The site to be covered on this plasmid stabilization protein from Rhizobiaceae is chemically mixed. Its largely helical surface sets leucines and isoleucines beside arginines and aspartates, so a binder has to bury hydrocarbon without stranding charges away from water. The binder here is a nanobody. All structures and binding effects are computed with a model rather than measured.

Target sequence: MKTTVLPSARADILKQIGYLIDLGLNPVADRFLEAVRMAIDHVSNTPHAGAPRPMKNRRLLGLRTWSIGGFDEIKLYYLVTDDELVILRVLHGRRDIEGILEA

Starting nanobody: EVQLVESGGGLVQPGGSLTLSCAASGFIDGFYGVAWYRQAPGKKRELVAGIFVTALTKYMDSVKGRFTISRDNAKNSVYLQMNSLRAEDTAVYYCATKDDLLSKGDPWSEDNALWGQGTLVTVSS

The predicted pose of the binder on its target:
């Protein structure tokens, strides 16, 4: 199964890394990135492991979420087709996800 | 259209110091991991040191304690401070960058997206 990480998801990851580095938490930033890599690998091997996240936008039909290990407030948002997994965003789960993803 | 520009090479005595710079000449999406390599005459190019966007670092054994790599994200620049230089450190030094934030493999392999032109360091009496 092909996995694609959208530019928006890459920007989300870099933003979180930058935040942690700005706080002087460089070792935490390294662990965060490794946890993100592990989460992506896991959902790539087990695409239906993530919890369904219903959305109003039909383009987001079948959206799933997966918590980043050790960073439980941060969620991986992804879609699965027959032959592709697409990582859309990596966001704090308490944010306005519908406003963010509908934009 | 984007280039990596190394600077700071030169002639220095054994025991001396140099600071190498690697800067991106323009906007670069993917300046995630930067590594310094060196190639001495008649030898294969070898990894010297690397730094990732998370501050993860790696050094070859022979430079540990003498060389320090650092990163200034605001300037898209990476520096290699070289102290206690030895004749065996004589080489052309190249910087290179990875454009894959999420690679599962060794981030310090030579499979880099962009390479600089190199800067010569000569350590000699």
């Amino acid at each position: 199964m092909k996995t694609t990480v959208l530019p928006s998801a890459r920007a989300d990851i870099l933003k979180q890394i930058g935040y942690l580095i700005d706080l002087g938490l460089n070792p935490v930033a390294d662990r965060f990135l490794e946890a993100v890599r592990m989460a992506i690998d896991h959902v790539s091997n087990t695409p239906h492991a993530g919890a369904p996240r219903p959305m109003k936008n039909r383009r987001l039909l079948g959206l799933r979420t997966w918590s980043i290990g050790g960073f439980d407030e941060i969620k991986l948002y992804y879609l699965v087709t027959d032959d592709e997994l697409v990582i859309l965003r990596v966001l704090h789960g308490r944010r306005d996800i519908e406003g963010i993803l509908e934009a | 259209e984007v280039q990596l520009v190394e600077s700071g090479g030169g002639l220095v005595q054994p025991g001396g110091s140099l600071t190498l710079s690697c800067a991106a000449s323009g906007f670069i999406d993917g300046f995630y991991g930067v590594a310094w390599y060196r190639q001495a005459p008649g030898k294969k190019r070898e990894l010297v040191a690397g730094i990732f966007v998370t501050a993860l670092t790696k050094y070859m054994d022979s430079v540990k304690g003498r060389f320090t790599i650092s990163r200034d994200n605001a300037k898209n620049s990476v520096y290699l401070q070289m102290n206690s230089l030895r004749a065996e450190d004589t080489a052309v030094y190249y910087c290179a960058t990875k454009d894959d934030l999420l690679s599962k493999g060794d981030p310090w392999s030579e499979d880099n997206a962009l390479w600089g032109q190199g800067t010569l360091v000569t350590v000699s009496s």

Numbering runs sequentially along each chain, not by an antibody scheme. Edits are always in the nanobody, and each mutant is compared with the working design, the best so far.

## Mutant 1

As a result of p.Leu101Asp and p.Lys104Glu, predicted affinity falls sharply. In the starting design, Leu101 rests on target Ile13, Leu14 and Leu33, while Lys104 pairs with target Asp41. The mutant has no reliable pose, plausibly because one new carboxylate would face hydrocarbon and the other a like charge.

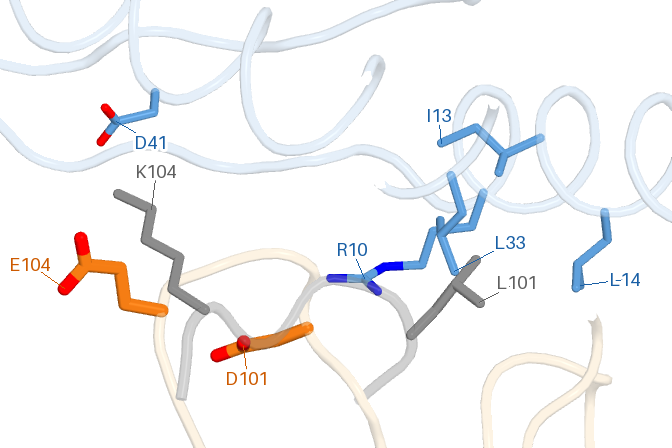
The edits p.Leu101Asp and p.Lys104Glu are overlaid on the earlier pose, with old side chains gray, new ones orange and target residues, including Ile13 and Asp41, blue. Dashes in these pictures mark polar contacts in a single prediction; the text follows the consensus of the predictions, so the two can differ.

## Mutant 2

The combination of p.Tyr32Val, p.Leu102Phe and p.Ser103Thr compromises predicted affinity. Beforehand, Tyr32 lies against target Leu14, and Leu102 against target Val5, Ile13 and Ile40. A rigid ring may fit that second patch poorly, but the mutant's placement is too uncertain to tell.

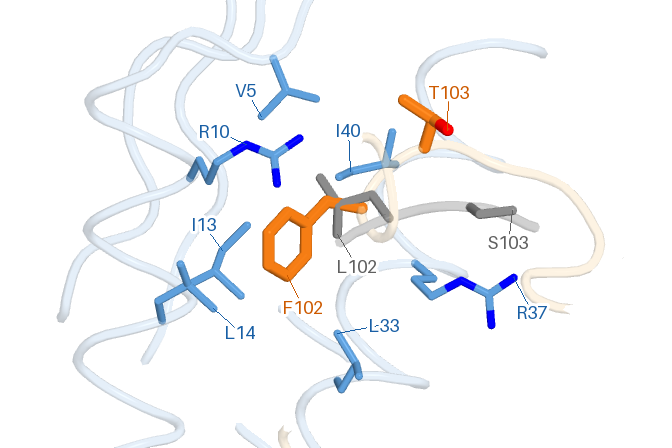
The edits p.Leu102Phe and p.Ser103Thr appear with target Val5, Ile13, Arg37 and Ile40.

## Mutant 3

Carrying p.Ile28Leu, p.Leu56Ser and p.Asp100Tyr, the binder is expected to attach more firmly. Asp100 only grazes target Arg10, whereas Tyr100 lies across target Leu33 and Arg37 and hydrogen-bonds to Glu34, a natural job for a ring with a polar tip. The pose shifts, pairing Asp99 with target Arg10 and moving Leu101 off target Leu14 and Leu33 onto Ile40. Leu28 and Ser56 make little or no contact, so tyrosine is the likeliest contributor, though it is not isolated. This becomes the working design.

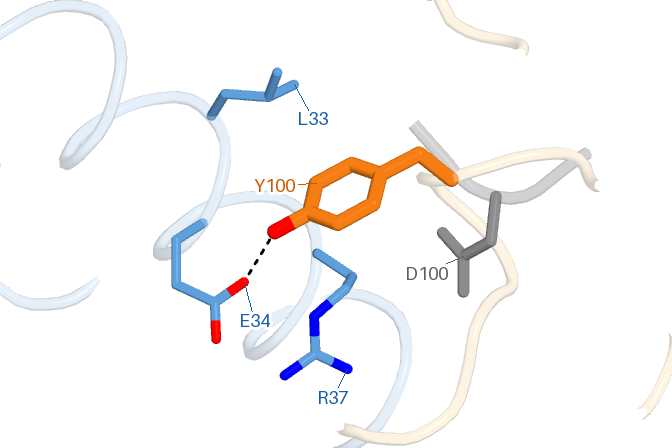
The edit p.Asp100Tyr is shown in the new pose with target Leu33, Glu34 and Arg37.

## Mutant 4

Placing p.Phe52Tyr, p.Ser56Tyr and p.Asp99Gly in the binding loops strongly disfavors modelled binding. Glycine cannot keep the salt bridge to target Arg10, and the ring touching target Leu33 acquires a hydroxyl that may be costly to bury. No dependable pose emerges.

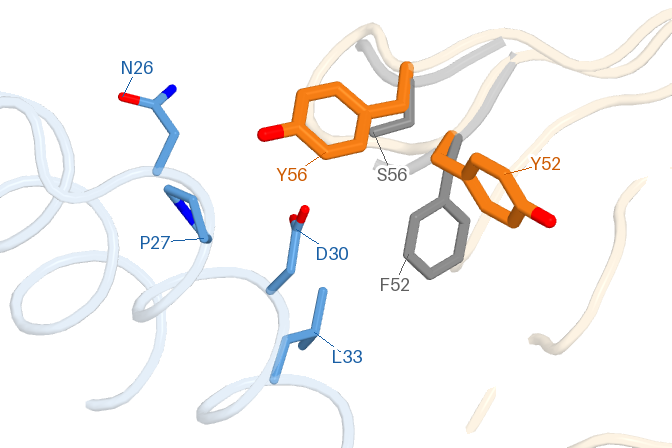
The edits p.Ser56Tyr and p.Phe52Tyr are overlaid on the earlier pose near target Asp30 and Leu33.

## Mutant 5

Within the binder, p.Thr54Asn and p.Asp99Trp greatly decrease computed affinity. They replace the hydrogen-bond partner of target Asp30 and the counter-charge of target Arg10. Either loss could matter, and the model cannot place the mutant with confidence.

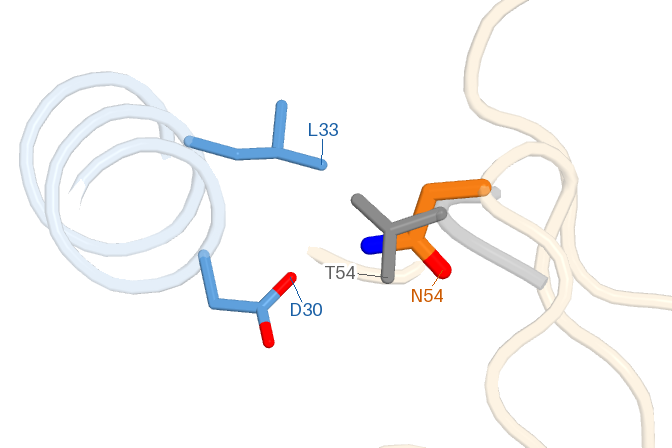
The edit p.Thr54Asn is overlaid on the earlier pose beside target Asp30 and Leu33.

## Mutant 6

As a result of p.Phe31Lys, p.Tyr100Thr and p.Gly105Lys, predicted affinity decreases. Phe31 covers target Arg10, Ile13, Leu14 and Leu33, but lysine only brushes that arginine. Thr100 likewise scarcely reaches target Leu33 and Arg37. Losing both rings probably leaves too little surface buried.

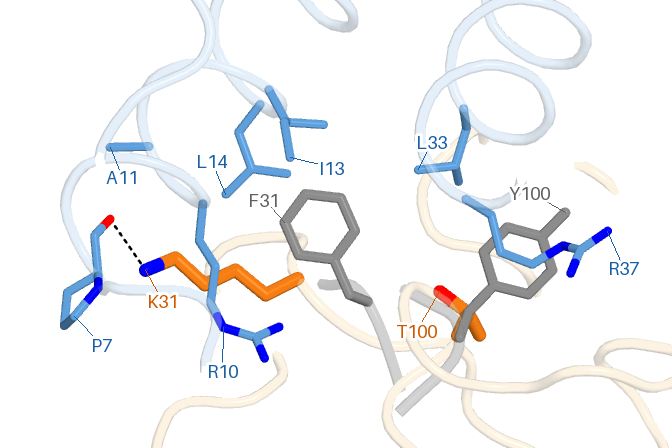
The edits p.Phe31Lys and p.Tyr100Thr appear with target Arg10, Leu14, Leu33 and Arg37.

## Mutant 7

Together, p.Leu101Tyr, p.Lys104Arg and p.Gly105Trp severely compromise predicted affinity. All enlarge CDR3 residues, where the loop meets target Ile13, Ile40, Asp41 and Arg37. Crowding is a reasonable guess, with no trustworthy pose to confirm it.

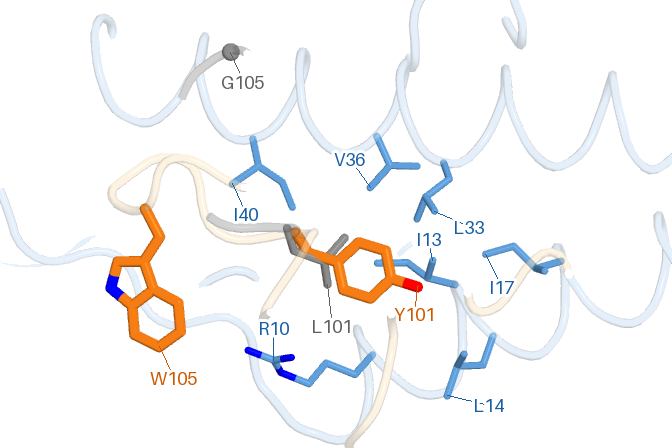
The edits p.Leu101Tyr and p.Gly105Trp appear with target Arg10, Ile13 and Ile40.

## Mutant 8

Carrying p.Tyr32Trp, p.Thr54Asp, p.Leu101Ile and p.Lys104Arg, the binder is expected to attach far less firmly. Asp54 would put an acid beside target Asp30, where threonine makes a hydrogen bond. Repulsion is plausible, but the pose is unresolved and the other edits may share the cost.

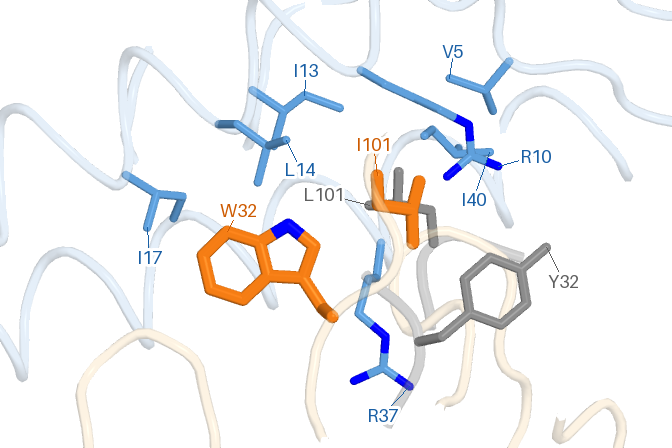
The edits p.Leu101Ile and p.Tyr32Trp appear with target Arg10, Ile13, Leu14 and Ile40.

## Mutant 9

Introducing p.Phe31Arg, p.Asp99Thr and p.Tyr100Asp strongly disfavors modelled binding. Two rings that touch target Leu33 become charged groups, and target Arg10 loses its acidic partner. That may explain why no convincing pose is found.

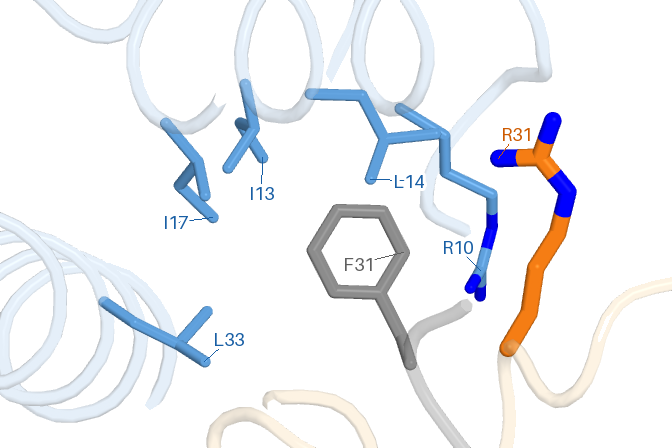
The edit p.Phe31Arg is overlaid on the earlier pose near target Arg10, Ile13, Leu14 and Leu33.

## Mutant 10

Within the binder, p.Tyr32Phe, p.Phe52Leu and p.Glu110Thr increase computed affinity. Tyr32 only skims target Arg10, while Phe32 settles among target Arg10, Ile13, Leu14, Ile17 and Leu33, perhaps because the ring buries more easily without a hydroxyl. Nearby, Phe27 and Asp29 reach target Leu14, and the Gly30 backbone bonds to target Arg10. Neither Leu52 nor Thr110 makes steady contact. All three edits are carried forward.

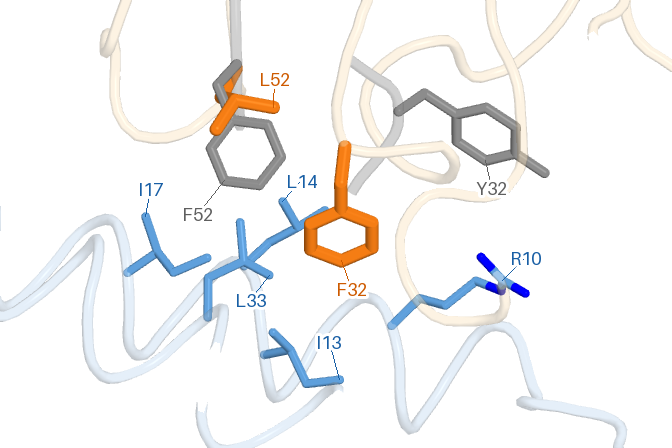
The edits p.Tyr32Phe and p.Phe52Leu are shown in the new pose with target Ile13, Leu14, Ile17 and Leu33.

## Mutant 11

As a result of p.Val53Asn, p.Ser56Met, p.Asp99Lys and p.Tyr100Lys, predicted affinity drops steeply. The lysines replace partners of target Arg10 and Arg37, which suggests repulsion. Valine's packing on target Leu14 and serine's hydrogen bond to target Asp30 are also given up, and the pose becomes uncertain.

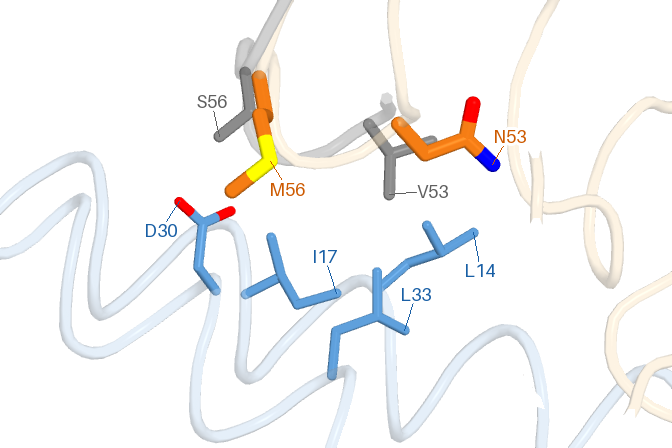
The edits p.Val53Asn and p.Ser56Met are overlaid on the earlier pose near target Leu14 and Asp30.

## Mutant 12

Combining p.Ser56Lys, p.Asp99Tyr and p.Tyr100Trp badly compromises predicted affinity. Trp100 preserves tyrosine's contacts, but target Arg10 loses its salt bridge as well as its contacts with binder Gly30 and Phe32. Letting go of that arginine is the likeliest cost.

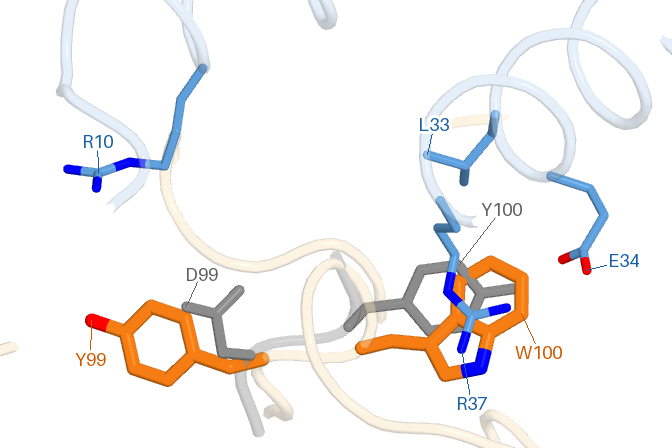
The edits p.Tyr100Trp and p.Asp99Tyr appear with target Arg10, Leu33 and Arg37.

## Mutant 13

Carrying p.Thr54Glu, p.Tyr100Arg and p.Ser103Asn, the binder is expected to attach much less firmly. Thr54 nestles among target Ile17, Ala29, Asp30 and Leu33, whereas glutamate, perhaps repelled by the aspartate, finds no lasting contact. The pose shifts, and binder positions 100 and 103 lose their hydrogen bonds to target Arg37.

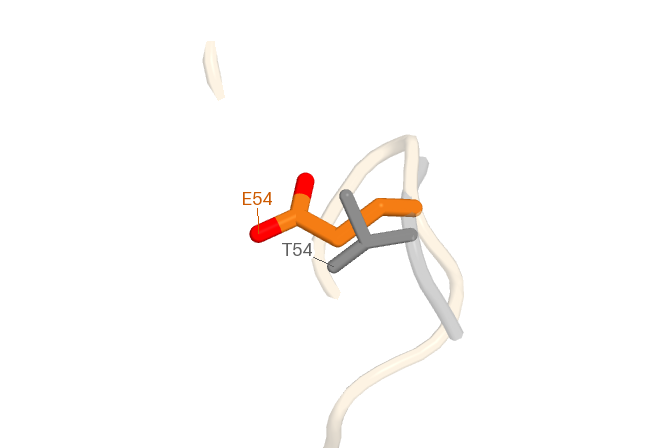
The edit p.Thr54Glu is shown with the old binder laid onto the new pose.

## Mutant 14

Placing p.Val53Ile and p.Thr54His in CDR2 strongly disfavors modelled binding. Ile53 adds contact with target Ile17. His54 still bonds to target Asp30 but trades target Ile17, Ala29 and Leu33 for Ile21. The ring may be too big for threonine's niche, though the contacts hardly explain so large a loss.

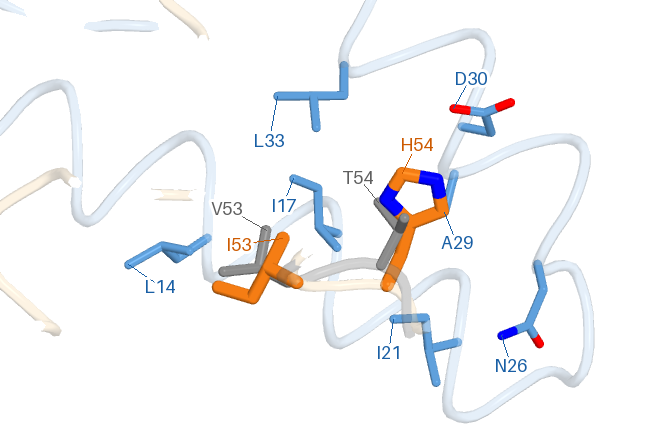
The edits p.Thr54His and p.Val53Ile appear with target Leu14, Ile17, Ile21 and Asp30.

## Mutant 15

Within the binder, p.Gly30Gln, p.Val53Ile and p.Leu101Tyr decrease computed affinity. Tyr101 gains packing on target Val5 and Ile40 and a hydrogen bond to Arg10. However, Phe27 and Asp29 leave target Leu14, and Thr54 leaves target Ile17, so gains in one loop may come at the others' expense.

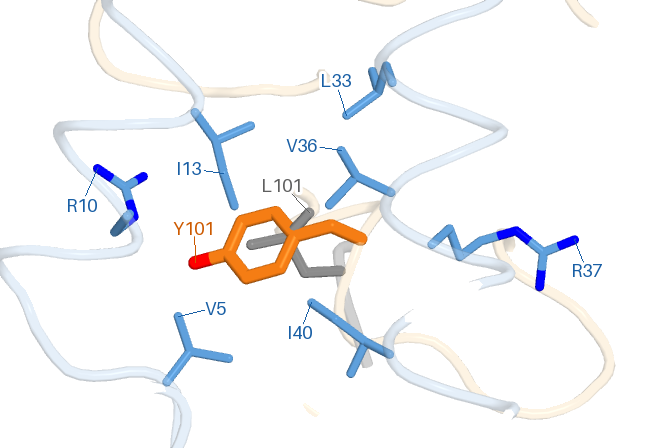
The edit p.Leu101Tyr appears with target Val5, Arg10, Ile13 and Ile40.

## Mutant 16

As a result of p.Tyr100Gln and p.Ser103Thr, predicted affinity increases. Both positions keep backbone hydrogen bonds with target Arg37, and binder Gly105 adds another. Tyrosine's packing and serine's additional hydrogen bond disappear, so the contacts do not fully explain the gain. This becomes the working design.

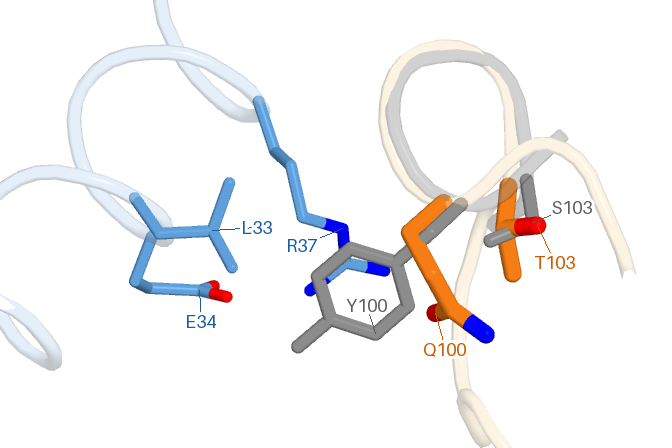
The edits p.Tyr100Gln and p.Ser103Thr appear with target Leu33, Glu34 and Arg37.

## Mutant 17

Together, p.Leu28Ile, p.Gly30Leu, p.Phe32Tyr and p.Ser56Ala severely compromise predicted affinity. Tyr32 vacates the nonpolar patch that phenylalanine occupies, again suggesting that a hydroxyl is unwelcome there. Leu30 also loses glycine's backbone bond to target Arg10.

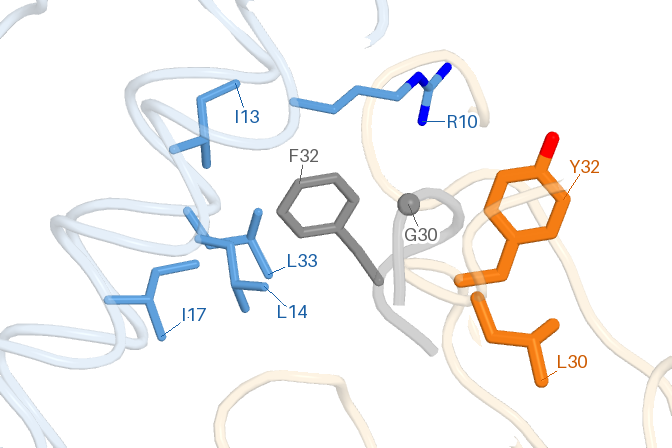
The edits p.Phe32Tyr and p.Gly30Leu appear with target Arg10, Ile13, Leu14 and Ile17.

## Mutant 18

Introducing p.Val34Met, p.Ser56Leu and p.Gln100Asp strongly disfavors modelled binding. Despite its complementary charge, Asp100 loses the backbone bond with target Arg37. CDR1 also sheds contacts with target Arg10 and Leu14, possibly an indirect effect of Met34, which has no steady target contact itself.

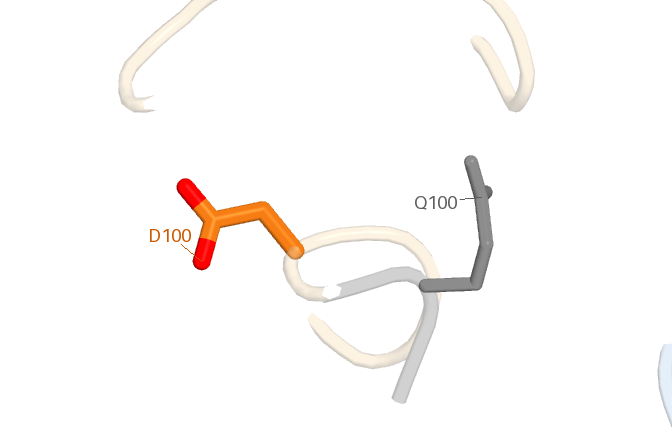
The edit p.Gln100Asp is shown with the old binder laid onto the new pose.

## Mutant 19

Within the binding loops, p.Gly30Pro, p.Gly33Leu, p.Gln100Tyr and p.Thr103Val favor predicted binding. Tyr100 again covers target Leu33 and Arg37, hydrogen-bonding to the latter, and Val103 adds packing on that arginine while keeping its backbone bond. Pro30 gives up the bond to target Arg10, but binder Asp29 now forms a salt bridge there. The binder's own Leu33 makes no steady contact. The edits cannot be credited separately, and all are kept.

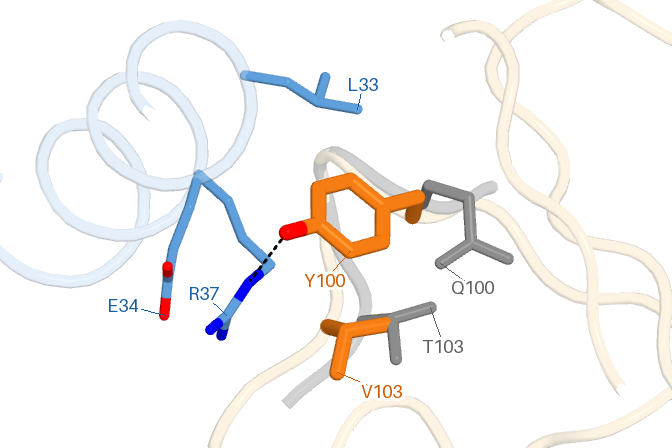
The edits p.Gln100Tyr and p.Thr103Val appear with target Leu33, Glu34 and Arg37.

## The final design

Mutant 19, built on mutants 3, 10 and 16, is the best overall. Its interface is modelled with confidence, and its predicted binding is far better than the starting nanobody's.

Final sequence: EVQLVESGGGLVQPGGSLTLSCAASGFLDPFFLVAWYRQAPGKKRELVAGILVTASTKYMDSVKGRFTISRDNAKNSVYLQMNSLRAEDTAVYYCATKDYLLVKGDPWSTDNALWGQGTLVTVSS

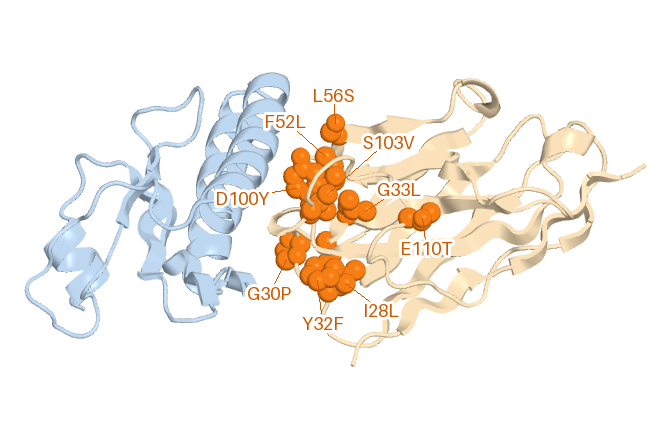
The final complex shows the target in pale blue and the binder in pale orange, with side chains that differ from the start as orange spheres.

The predictions favor nonpolar cover for target Ile13, Leu14, Ile17 and Leu33, centered on a CDR1 phenylalanine (Phe31 in the final pose) and helped by binder Leu52, Val53 and Leu101. Around it, they favor a partner for each charge: Asp99 and Asp29 for target Arg10, Lys104 for target Asp41, and the small, neutral Thr54 for target Asp30. Target Arg37 is best served by tyrosine or glutamine at binder position 100 and backbone hydrogen bonds at 103 and 105.

Because the edits come in groups, what to avoid is inferred from patterns. Predicted binding falls in every mutant that replaces binder Thr54, Asp99, Leu101 or Lys104, even conservatively, and in every one that introduces a charge at position 31 or 100.